# Fitting a helical minibinder to an ArsR family regulator

A phenylalanine, set among leucines on a helical surface, marks the centre of this binding site. The target is an ArsR family transcriptional regulator from the Bacteroidota/Chlorobiota group, and the binder is a 93-residue miniprotein. Every structure and binding effect described here is computed, and none is measured.

Target sequence: MSARPARLAVSDRTCVRPDSSADREAELQAVHRDALGNDHLVALSAYFTAASNETRLRMLYVLWRAGELCVCDLADLFEITQPAVSRHLKILREKAIVVARRDAQTLYYSVCTDNPFARLLVRLFEEQAASGVTLHLDGLTAPGDSPDA

Starting binder: GMSPEEIFLSPLYAFLASMFKEFAKEVSSVEDLILIGKALLEFLKAYFKMMIRQLEREGDKEQAERLKKMYEELSRRLREEMAEEIEKKKKKQ

Modelled complex:
Amino acid sequence: MSARPARLAVSDRTCVRPDSSADREAELQAVHRDALGNDHLVALSAYFTAASNETRLRMLYVLWRAGELCVCDLADLFEITQPAVSRHLKILREKAIVVARRDAQTLYYSVCTDNPFARLLVRLFEEQAASGVTLHLDGLTAPGDSPDA
Amino acid sequence: GMSPEEIFLSPLYAFLASMFKEFAKEVSSVEDLILIGKALLEFLKAYFKMMIRQLEREGDKEQAERLKKMYEELSRRLREEMAEEIEKKKKKQ
Repeated sequence: MSARPARLAVSDRTCVRPDSSADREAELQAVHRDALGNDHLVALSAYFTAASNETRLRMLYVLWRAGELCVCDLADLFEITQPAVSRHLKILREKAIVVARRDAQTLYYSVCTDNPFARLLVRLFEEQAASGVTLHLDGLTAPGDSPDA
Repeated sequence: GMSPEEIFLSPLYAFLASMFKEFAKEVSSVEDLILIGKALLEFLKAYFKMMIRQLEREGDKEQAERLKKMYEELSRRLREEMAEEIEKKKKKQ
């Protein structure tokens, strides 16, 4: 008899019966995470490594603030070459921390909020801003700095 | 009162420290735990560096220097907690 998630479905084929769809979904997500185990945790370290660079963190912050930017905008803002921007974006894109949208001949990059690690970074940026610690973005004037703009 | 940086440091530290303890419970090898610990320490360093650079760009040298000291203390504390967990793992391995 399985009683709780900590004791989980210890019987051969029986799981704890969900009380509601929201509780069942949360319980199923927890079981799915446990099933991914050690390899998932090692993969998480790779996500942190990809974000553990001052320039890449600032790029993520700028993308979060602006919504999306192309390589040339980022190169101008950071005063580095477009190939250097592309190398940083490739590292982030390979981990799905950013996503690209094509509009004609131009790729626009944005933070991929479907990615749980990227949501974590956005949450940290929001906590930082709420604390009064902000990053000034030389050369970037966002249309309206309010949430409604 | 608390500076904006002090307000932010509590959730950042708590997040990283809590994550490492959870990783230590679930990771089966010492080598993987060390890799994770290094990644979290580098993330902390990069995040502080980003905030310190911003304060320097704003000309707030006093707060930038204070944040450098906070980083050194926070990093030292986190490394000590990680070292304890890693040693526990080594003895079981």

The binder presents two helices. Its Phe15, Met19, Leu40 and Phe43 gather around that central phenylalanine, target Phe48. Farther along, its second helix passes target Glu54 and Arg58 and meets a target loop containing Leu135 and His136.

Each mutant carries two swaps in the binder and is compared with the reference, the best design so far. Because the swaps come in pairs, explanations are inferences.

## Pro4Leu and Ala39Tyr

Binder Pro4, in the first helix, rests on target Ser131 and Gly132, while Ala39, in the second, lies against target Ser45. If these swaps are introduced, binding is predicted to weaken greatly.

Leu4 only grazes target Val133, and Tyr39 gains no partner beyond Ser45. Binder Pro11 picks up target Glu127, but Glu5 and Phe8 lose contacts, suggesting that the first helix sits less well.

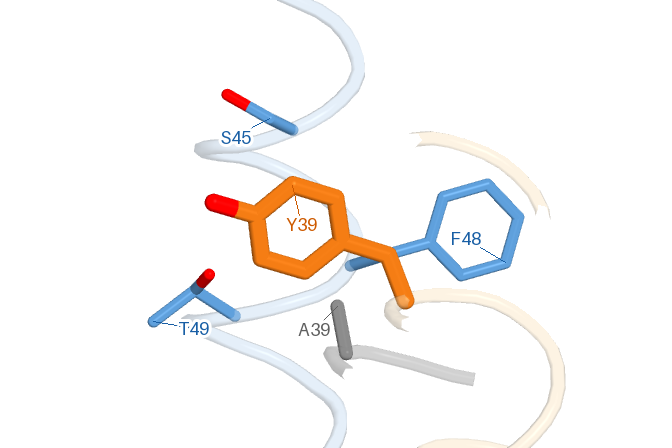
Ala39Tyr is shown near target Ser45, Phe48 and Thr49, with the old side chain gray, the new one orange and the target's residues blue. In every panel, a dashed line is a polar contact in that particular model; the description keeps to bonds found in a majority of the models.

## Asp32Pro and Phe43Tyr

Binder Asp32, early in the second helix, touches target Val42. Phe43 nestles among target Phe48, Ala51, Leu121 and Leu124. This variant should bind far less tightly than the reference, according to the model.

No reliable bound arrangement emerges. Tyrosine may push a hydroxyl into a nonpolar pocket, or proline may disturb the helix.

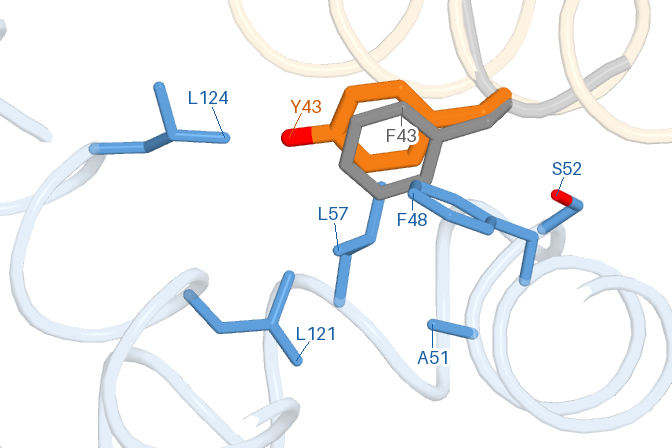
Phe43Tyr, laid onto the earlier design's pose, is shown with target Phe48, Ala51, Leu121 and Leu124.

## Phe15Tyr and Asp32Phe

Binder Phe15 lies against target Phe48 and Leu120, and Asp32 against target Val42. The predicted takeaway is that binding deteriorates sharply.

The model cannot place this binder with confidence. A hydroxyl may suit the oily surroundings of position 15 poorly, although the loss of Asp32, shared with the previous mutant, could also be responsible.

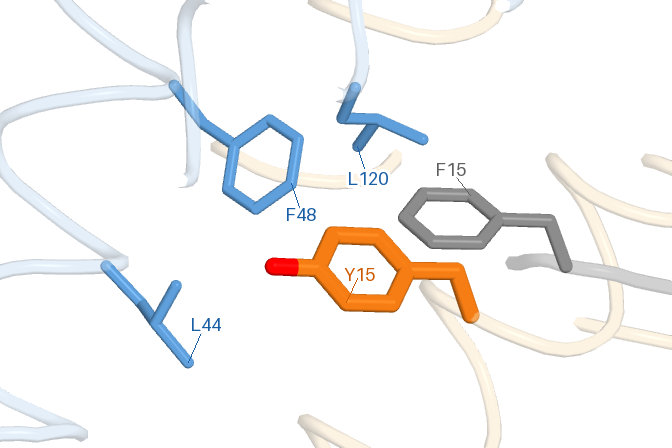
Phe15Tyr is shown with target Leu44, Phe48 and Leu120.

## Ala39Val and Met50Leu

Binder Ala39 faces target Ser45, while Met50 stretches across target Leu57, Arg58 and Leu135. Seen through the model, this pair is a large loss for binding.

The complex is too uncertain to yield contacts. Branched leucine may lack the reach and flexibility of methionine, but valine's share cannot be separated.

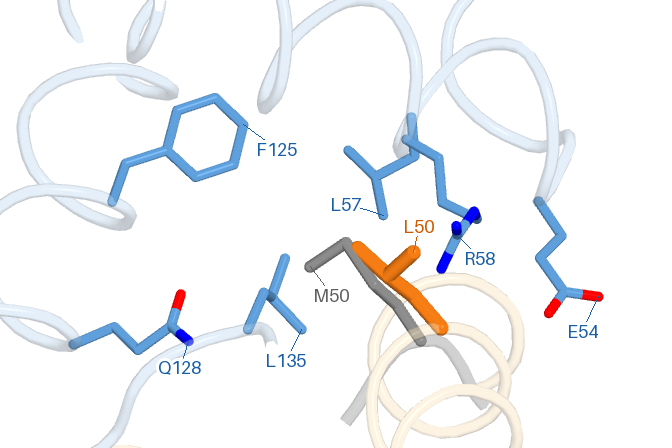
Met50Leu is shown with target Leu57, Arg58 and Leu135.

## Ile36His and Leu40Glu

Binder Ile36 and Leu40, one helical turn apart, cover target Leu41 and Phe48, respectively. The prediction flags a large loss of affinity.

No dependable docking remains. Both swaps put polar groups against hydrocarbon, and burying glutamate without a compensating charge is probably especially costly.

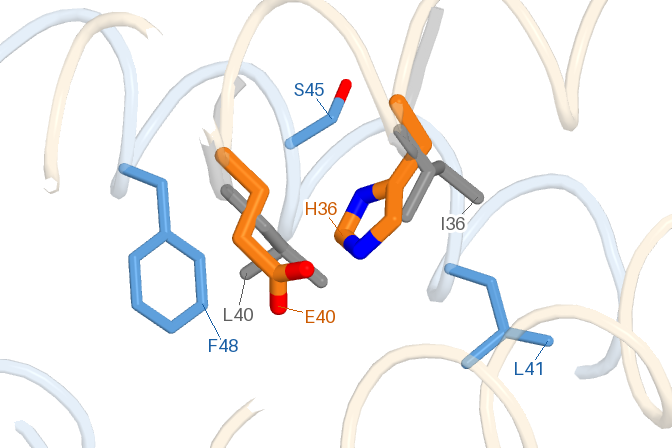
Ile36His and Leu40Glu, laid onto the earlier design's pose, are shown with target Leu41, Ser45 and Phe48.

## Ala39Lys and Asp60Arg

Binder Ala39 touches target Ser45, while Asp60, in a loop, has no consistent partner. The calculations indicate that these swaps favor complex formation, and the mutant becomes the reference.

Lys39 hydrogen-bonds to target Thr49, and Arg60 to target His136 and the backbone of Thr134. Binder Gln54, Leu55 and Glu58 also gain contacts with that loop, although Gln54 no longer packs against His136 and Val27 and Asp32 lose contacts. The long side chains probably help by reaching polar groups that the short ones could not.

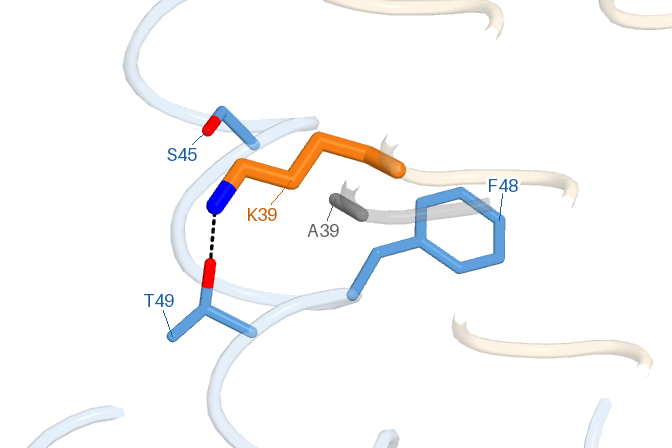
Ala39Lys is shown with target Ser45, Phe48 and Thr49.

## Met19Glu and Met51Ile

In the new reference, binder Met19 rests on target Leu44, and Met51 on target Gln128. If both are replaced, binding is expected to weaken.

Glu19 hardly reaches Leu44, whereas Ile51 keeps Gln128 and adds target Val133. Binder Gln54, Leu55 and Glu58 lose loop contacts. A charge beside leucine is the likelier liability.

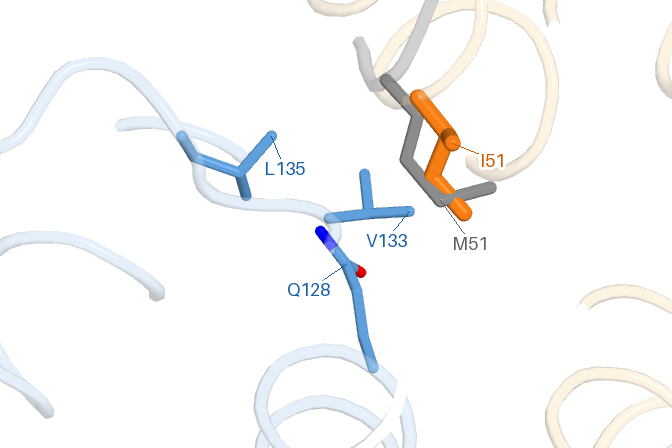
Met51Ile is shown with target Gln128, Val133 and Leu135.

## Asp32Leu and Leu40Phe

Binder Asp32 now touches target Leu41, and Leu40 sits on target Phe48. The variant should, by prediction, bind much less tightly than the reference.

The binder finds no convincing placement. Phenylalanine may crowd the centre. Yet every replacement of Asp32 has accompanied this result, hinting at a role that its modest contacts do not explain.

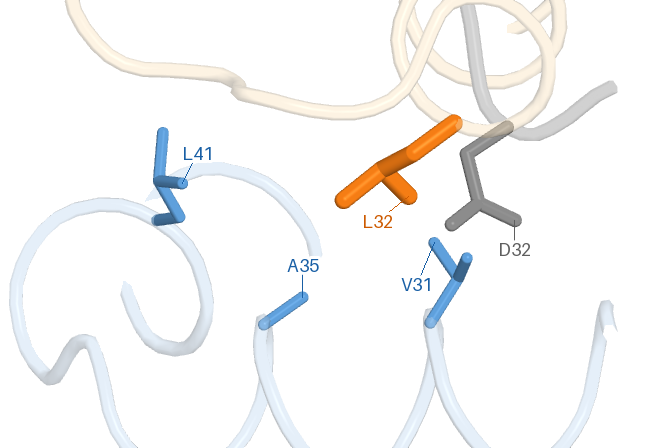
Asp32Leu is shown with target Val31, Ala35 and Leu41.

## Leu35Asn and Met51Ile

Binder Leu35 just brushes target Leu41, while Met51 meets target Gln128. The computed takeaway is that binding deteriorates.

Asn35 has no lasting partner, and Ile51 retains Gln128. Binder Phe15 loses target Phe48, and Gln54 and Glu58 lose loop contacts. Asparagine, a poor helix former, may unsettle the second helix, though Ile51 could contribute.

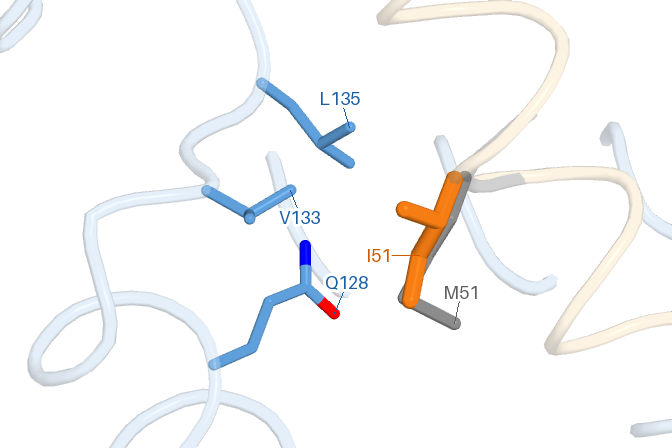
Met51Ile is shown with target Gln128, Val133 and Leu135.

## Phe8Ala and Gln54Glu

Binder Phe8 leans on target Gln128. Gln54 touches target Leu135 and Leu137 and hydrogen-bonds to Arg58 and the His136 backbone. As modelled, the pair is a loss for binding.

Ala8 merely skims target Ser131. Glu54 keeps Leu135 and forms a salt bridge with Arg58, but lacks the amide that can donate a hydrogen bond to the backbone. The new charge pair apparently cannot repay the lost bond and aromatic packing.

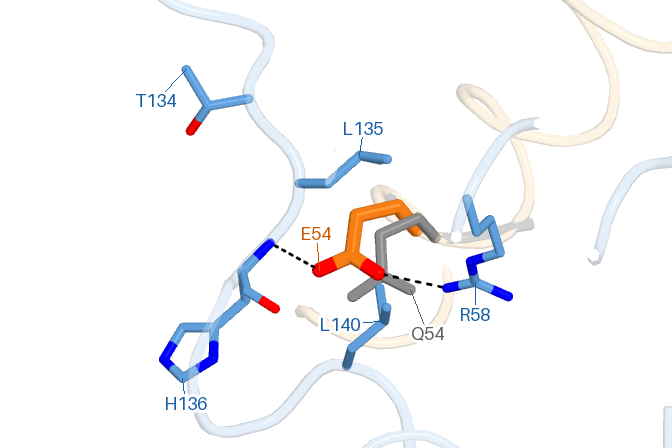
Gln54Glu, with the old binder laid onto the new pose, is shown with target Arg58, Leu135 and His136.

## Pro11Arg and Arg53His

Binder Pro11 touches target Glu127, and Arg53 forms a salt bridge with target Glu54. The calculation flags a gain in affinity, and this mutant becomes the reference.

Arg11 only brushes target Ser131, while His53 lies against Glu54 and hydrogen-bonds to it. Binder Met51 gains target Val133, but Phe15, Gln54 and Leu55 each lose a partner. These contacts do not explain the gain; removing proline may steady the first helix.

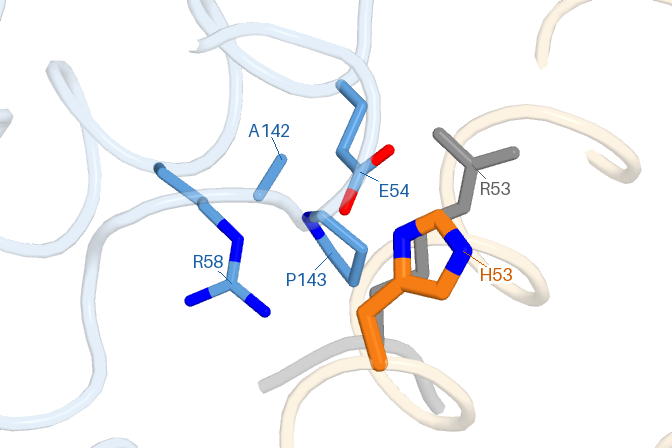
Arg53His is shown with target Glu54 and Arg58.

## Phe23Trp and Leu40Phe

Binder Phe23 rests on target Leu44, and Leu40 on target Phe48. The calculations indicate that enlarging both disfavors complex formation.

Trp23 spreads over target Leu41, Leu44 and Phe48, and Phe40 adds target Leu120. Other contacts appear, but binder Met19 leaves Phe48, Met50 leaves target Leu135, and Lys39 loses its bond to target Thr49. The larger rings seem to gain contact at their neighbors' expense.

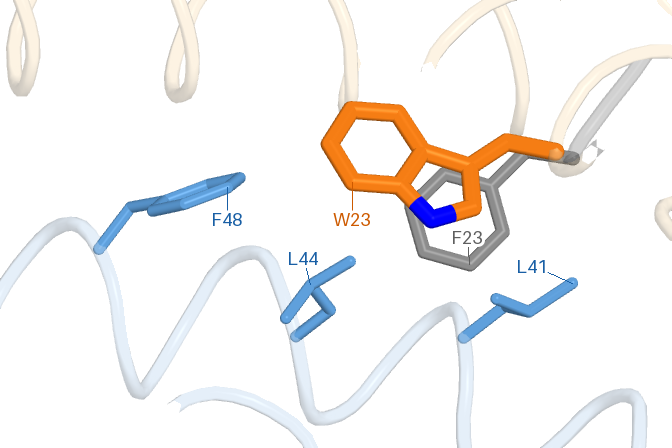
Phe23Trp, with the old binder laid onto the new pose, is shown with target Leu41, Leu44 and Phe48.

## Val27Met and Tyr47Phe

Binder Val27, in the loop between the helices, touches target Leu41. Tyr47 lies against target Leu57 and Phe125 and hydrogen-bonds to Gln128. If these swaps are made, predicted binding weakens greatly.

Met27 keeps Leu41, and Phe47 keeps its nonpolar partners and adds target Leu124. However, the bond to Gln128 disappears with the hydroxyl, and binder Met51 loses target Val133. That hydroxyl plausibly fixes the helix in position, although Met27 may share the cost.

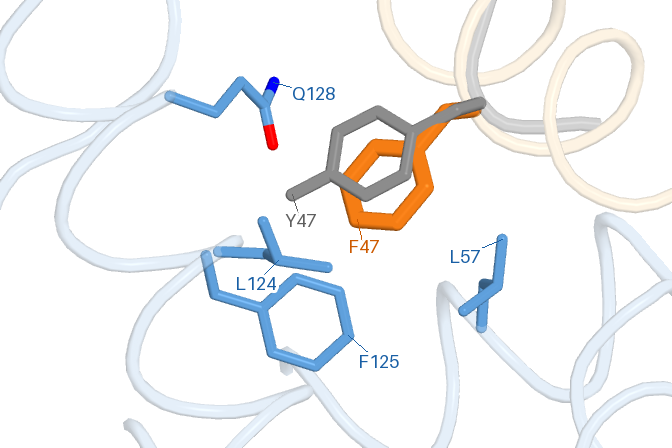
Tyr47Phe, with the old binder laid onto the new pose, is shown with target Leu57, Leu124, Phe125 and Gln128.

## Lys39Val and Gln54Tyr

Binder Lys39 touches target Ser45 and hydrogen-bonds to Thr49; Gln54 touches target Leu135 and hydrogen-bonds to Arg58. This variant is expected to bind about as well as the reference, which stays in place.

Val39 meets target Phe48 instead. Tyr54 covers target Leu135, His136 and Gly139 and bonds to the His136 backbone, so new contacts may offset the lost ones. Valine's acceptance here also points toward Met50Leu as the cause of the earlier loss, though the backgrounds differ.

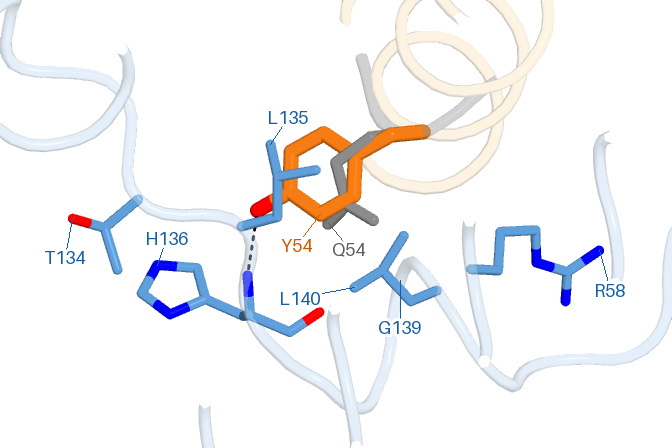
Gln54Tyr is shown with target Arg58, Leu135, His136 and Gly139.

## Leu40Tyr and Ala46Ser

Binder Leu40 covers target Phe48, and Ala46 fits against target Ser52 and Asn53. The modelled takeaway is that binding deteriorates severely.

Tyr40 still meets Phe48, but Ser46 keeps only Ser52. Binder Phe8 and Tyr47 gain contacts, while Met19 loses Phe48 and Glu5 loses target Val133. As with Phe40, a ring may displace Met19, and serine also supports a helix less well than alanine.

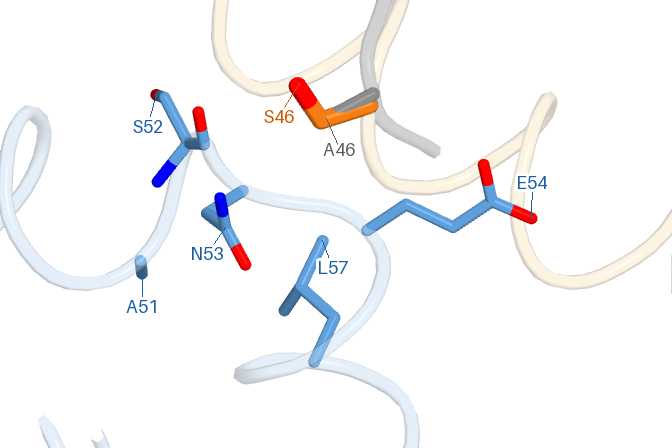
Ala46Ser is shown with target Ser52, Asn53 and Glu54.

## Ile36Leu and Met51Ile

Binder Ile36 touches target Leu41, and Met51 touches target Gln128 and Val133. In the model's view, the pair is a gain for binding, and the mutant becomes the reference.

Leu36 settles against target Leu44, with a backbone hydrogen bond to Ser45. Binder Leu33, Leu35 and Lys39 gain packing against target Leu41, Ser45 and Thr49, respectively. Ile51 only grazes Val133 and has appeared in two weaker mutants, so the likelier contributor is leucine, whose shape may seat the helix better.

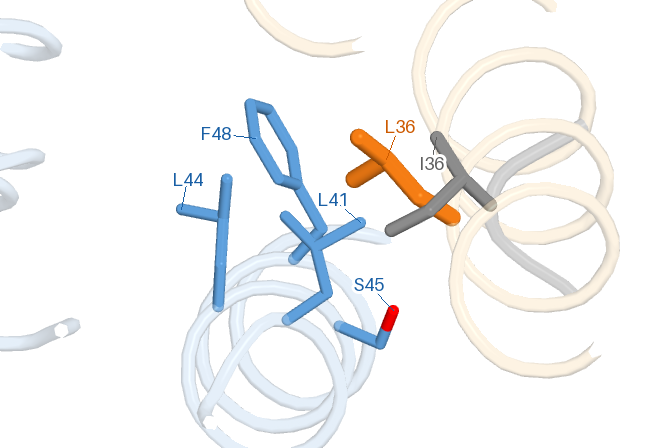
Ile36Leu is shown with target Leu41, Leu44, Ser45 and Phe48.

## Phe23Met and Leu35Gln

Binder Phe23 now spans target Leu28, His32, Leu41 and Leu44, while Leu35 touches target Ser45. The prediction flags essentially no change in affinity, and the reference is retained.

Met23 keeps Leu41 and Leu44, and Gln35 barely reaches Ser45. The surrendered contacts may be peripheral, and glutamine suits a helix better than the asparagine tried earlier.

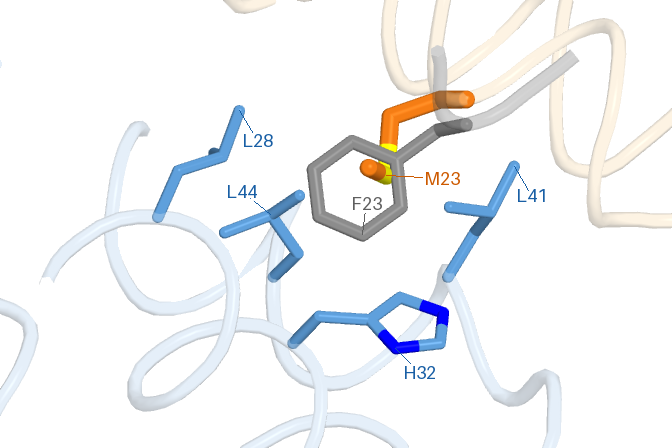
Phe23Met is shown with target Leu28, His32, Leu41 and Leu44.

## What the target wants

The best design carries Pro11Arg, Ile36Leu, Ala39Lys, Met51Ile, Arg53His and Asp60Arg. It is predicted to bind far better than the starting binder, with a confidently modelled interface.

Final binder: GMSPEEIFLSRLYAFLASMFKEFAKEVSSVEDLILLGKKLLEFLKAYFKMIIHQLEREGRKEQAERLKKMYEELSRRLREEMAEEIEKKKKKQ

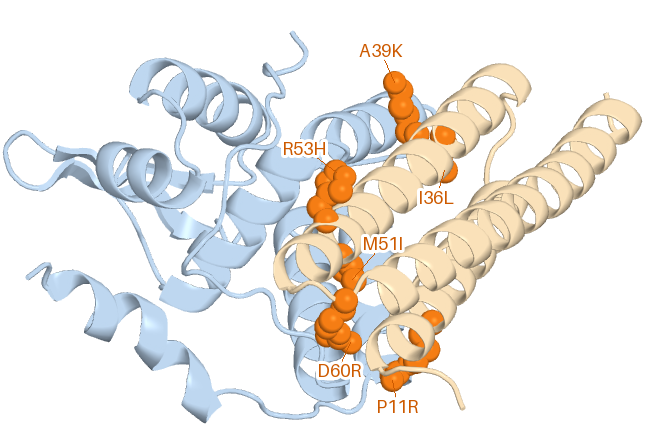
The final complex is shown with the target pale blue, the binder pale orange and the side chains that differ from the start as orange spheres.

The predictions favor a closely fitted nonpolar centre around target Leu44, Phe48 and Leu124, supplied by binder Phe15, Met19, Leu36, Leu40 and Phe43. Position 23 accepts phenylalanine or methionine. Along the second helix, they favor small Ala46, flexible Met50, and Tyr47 with its hydroxyl directed at target Gln128.

Toward the edges, the favored side chains offer hydrogen bonds: binder Lys39 to target Thr49, His53 to target Glu54, and glutamine or tyrosine at binder position 54 to target Arg58 or the His136 loop. Lys39 appears replaceable, and the contacts first made by binder Arg60 do not persist in the final model.

With the caution that no swap is tested alone, the predictions argue against charges or added hydroxyls in the nonpolar centre, aromatic rings at binder position 40, trimming binder Phe8 and replacing binder Asp32. They favor side chains that fit while leaving their neighbors' contacts intact.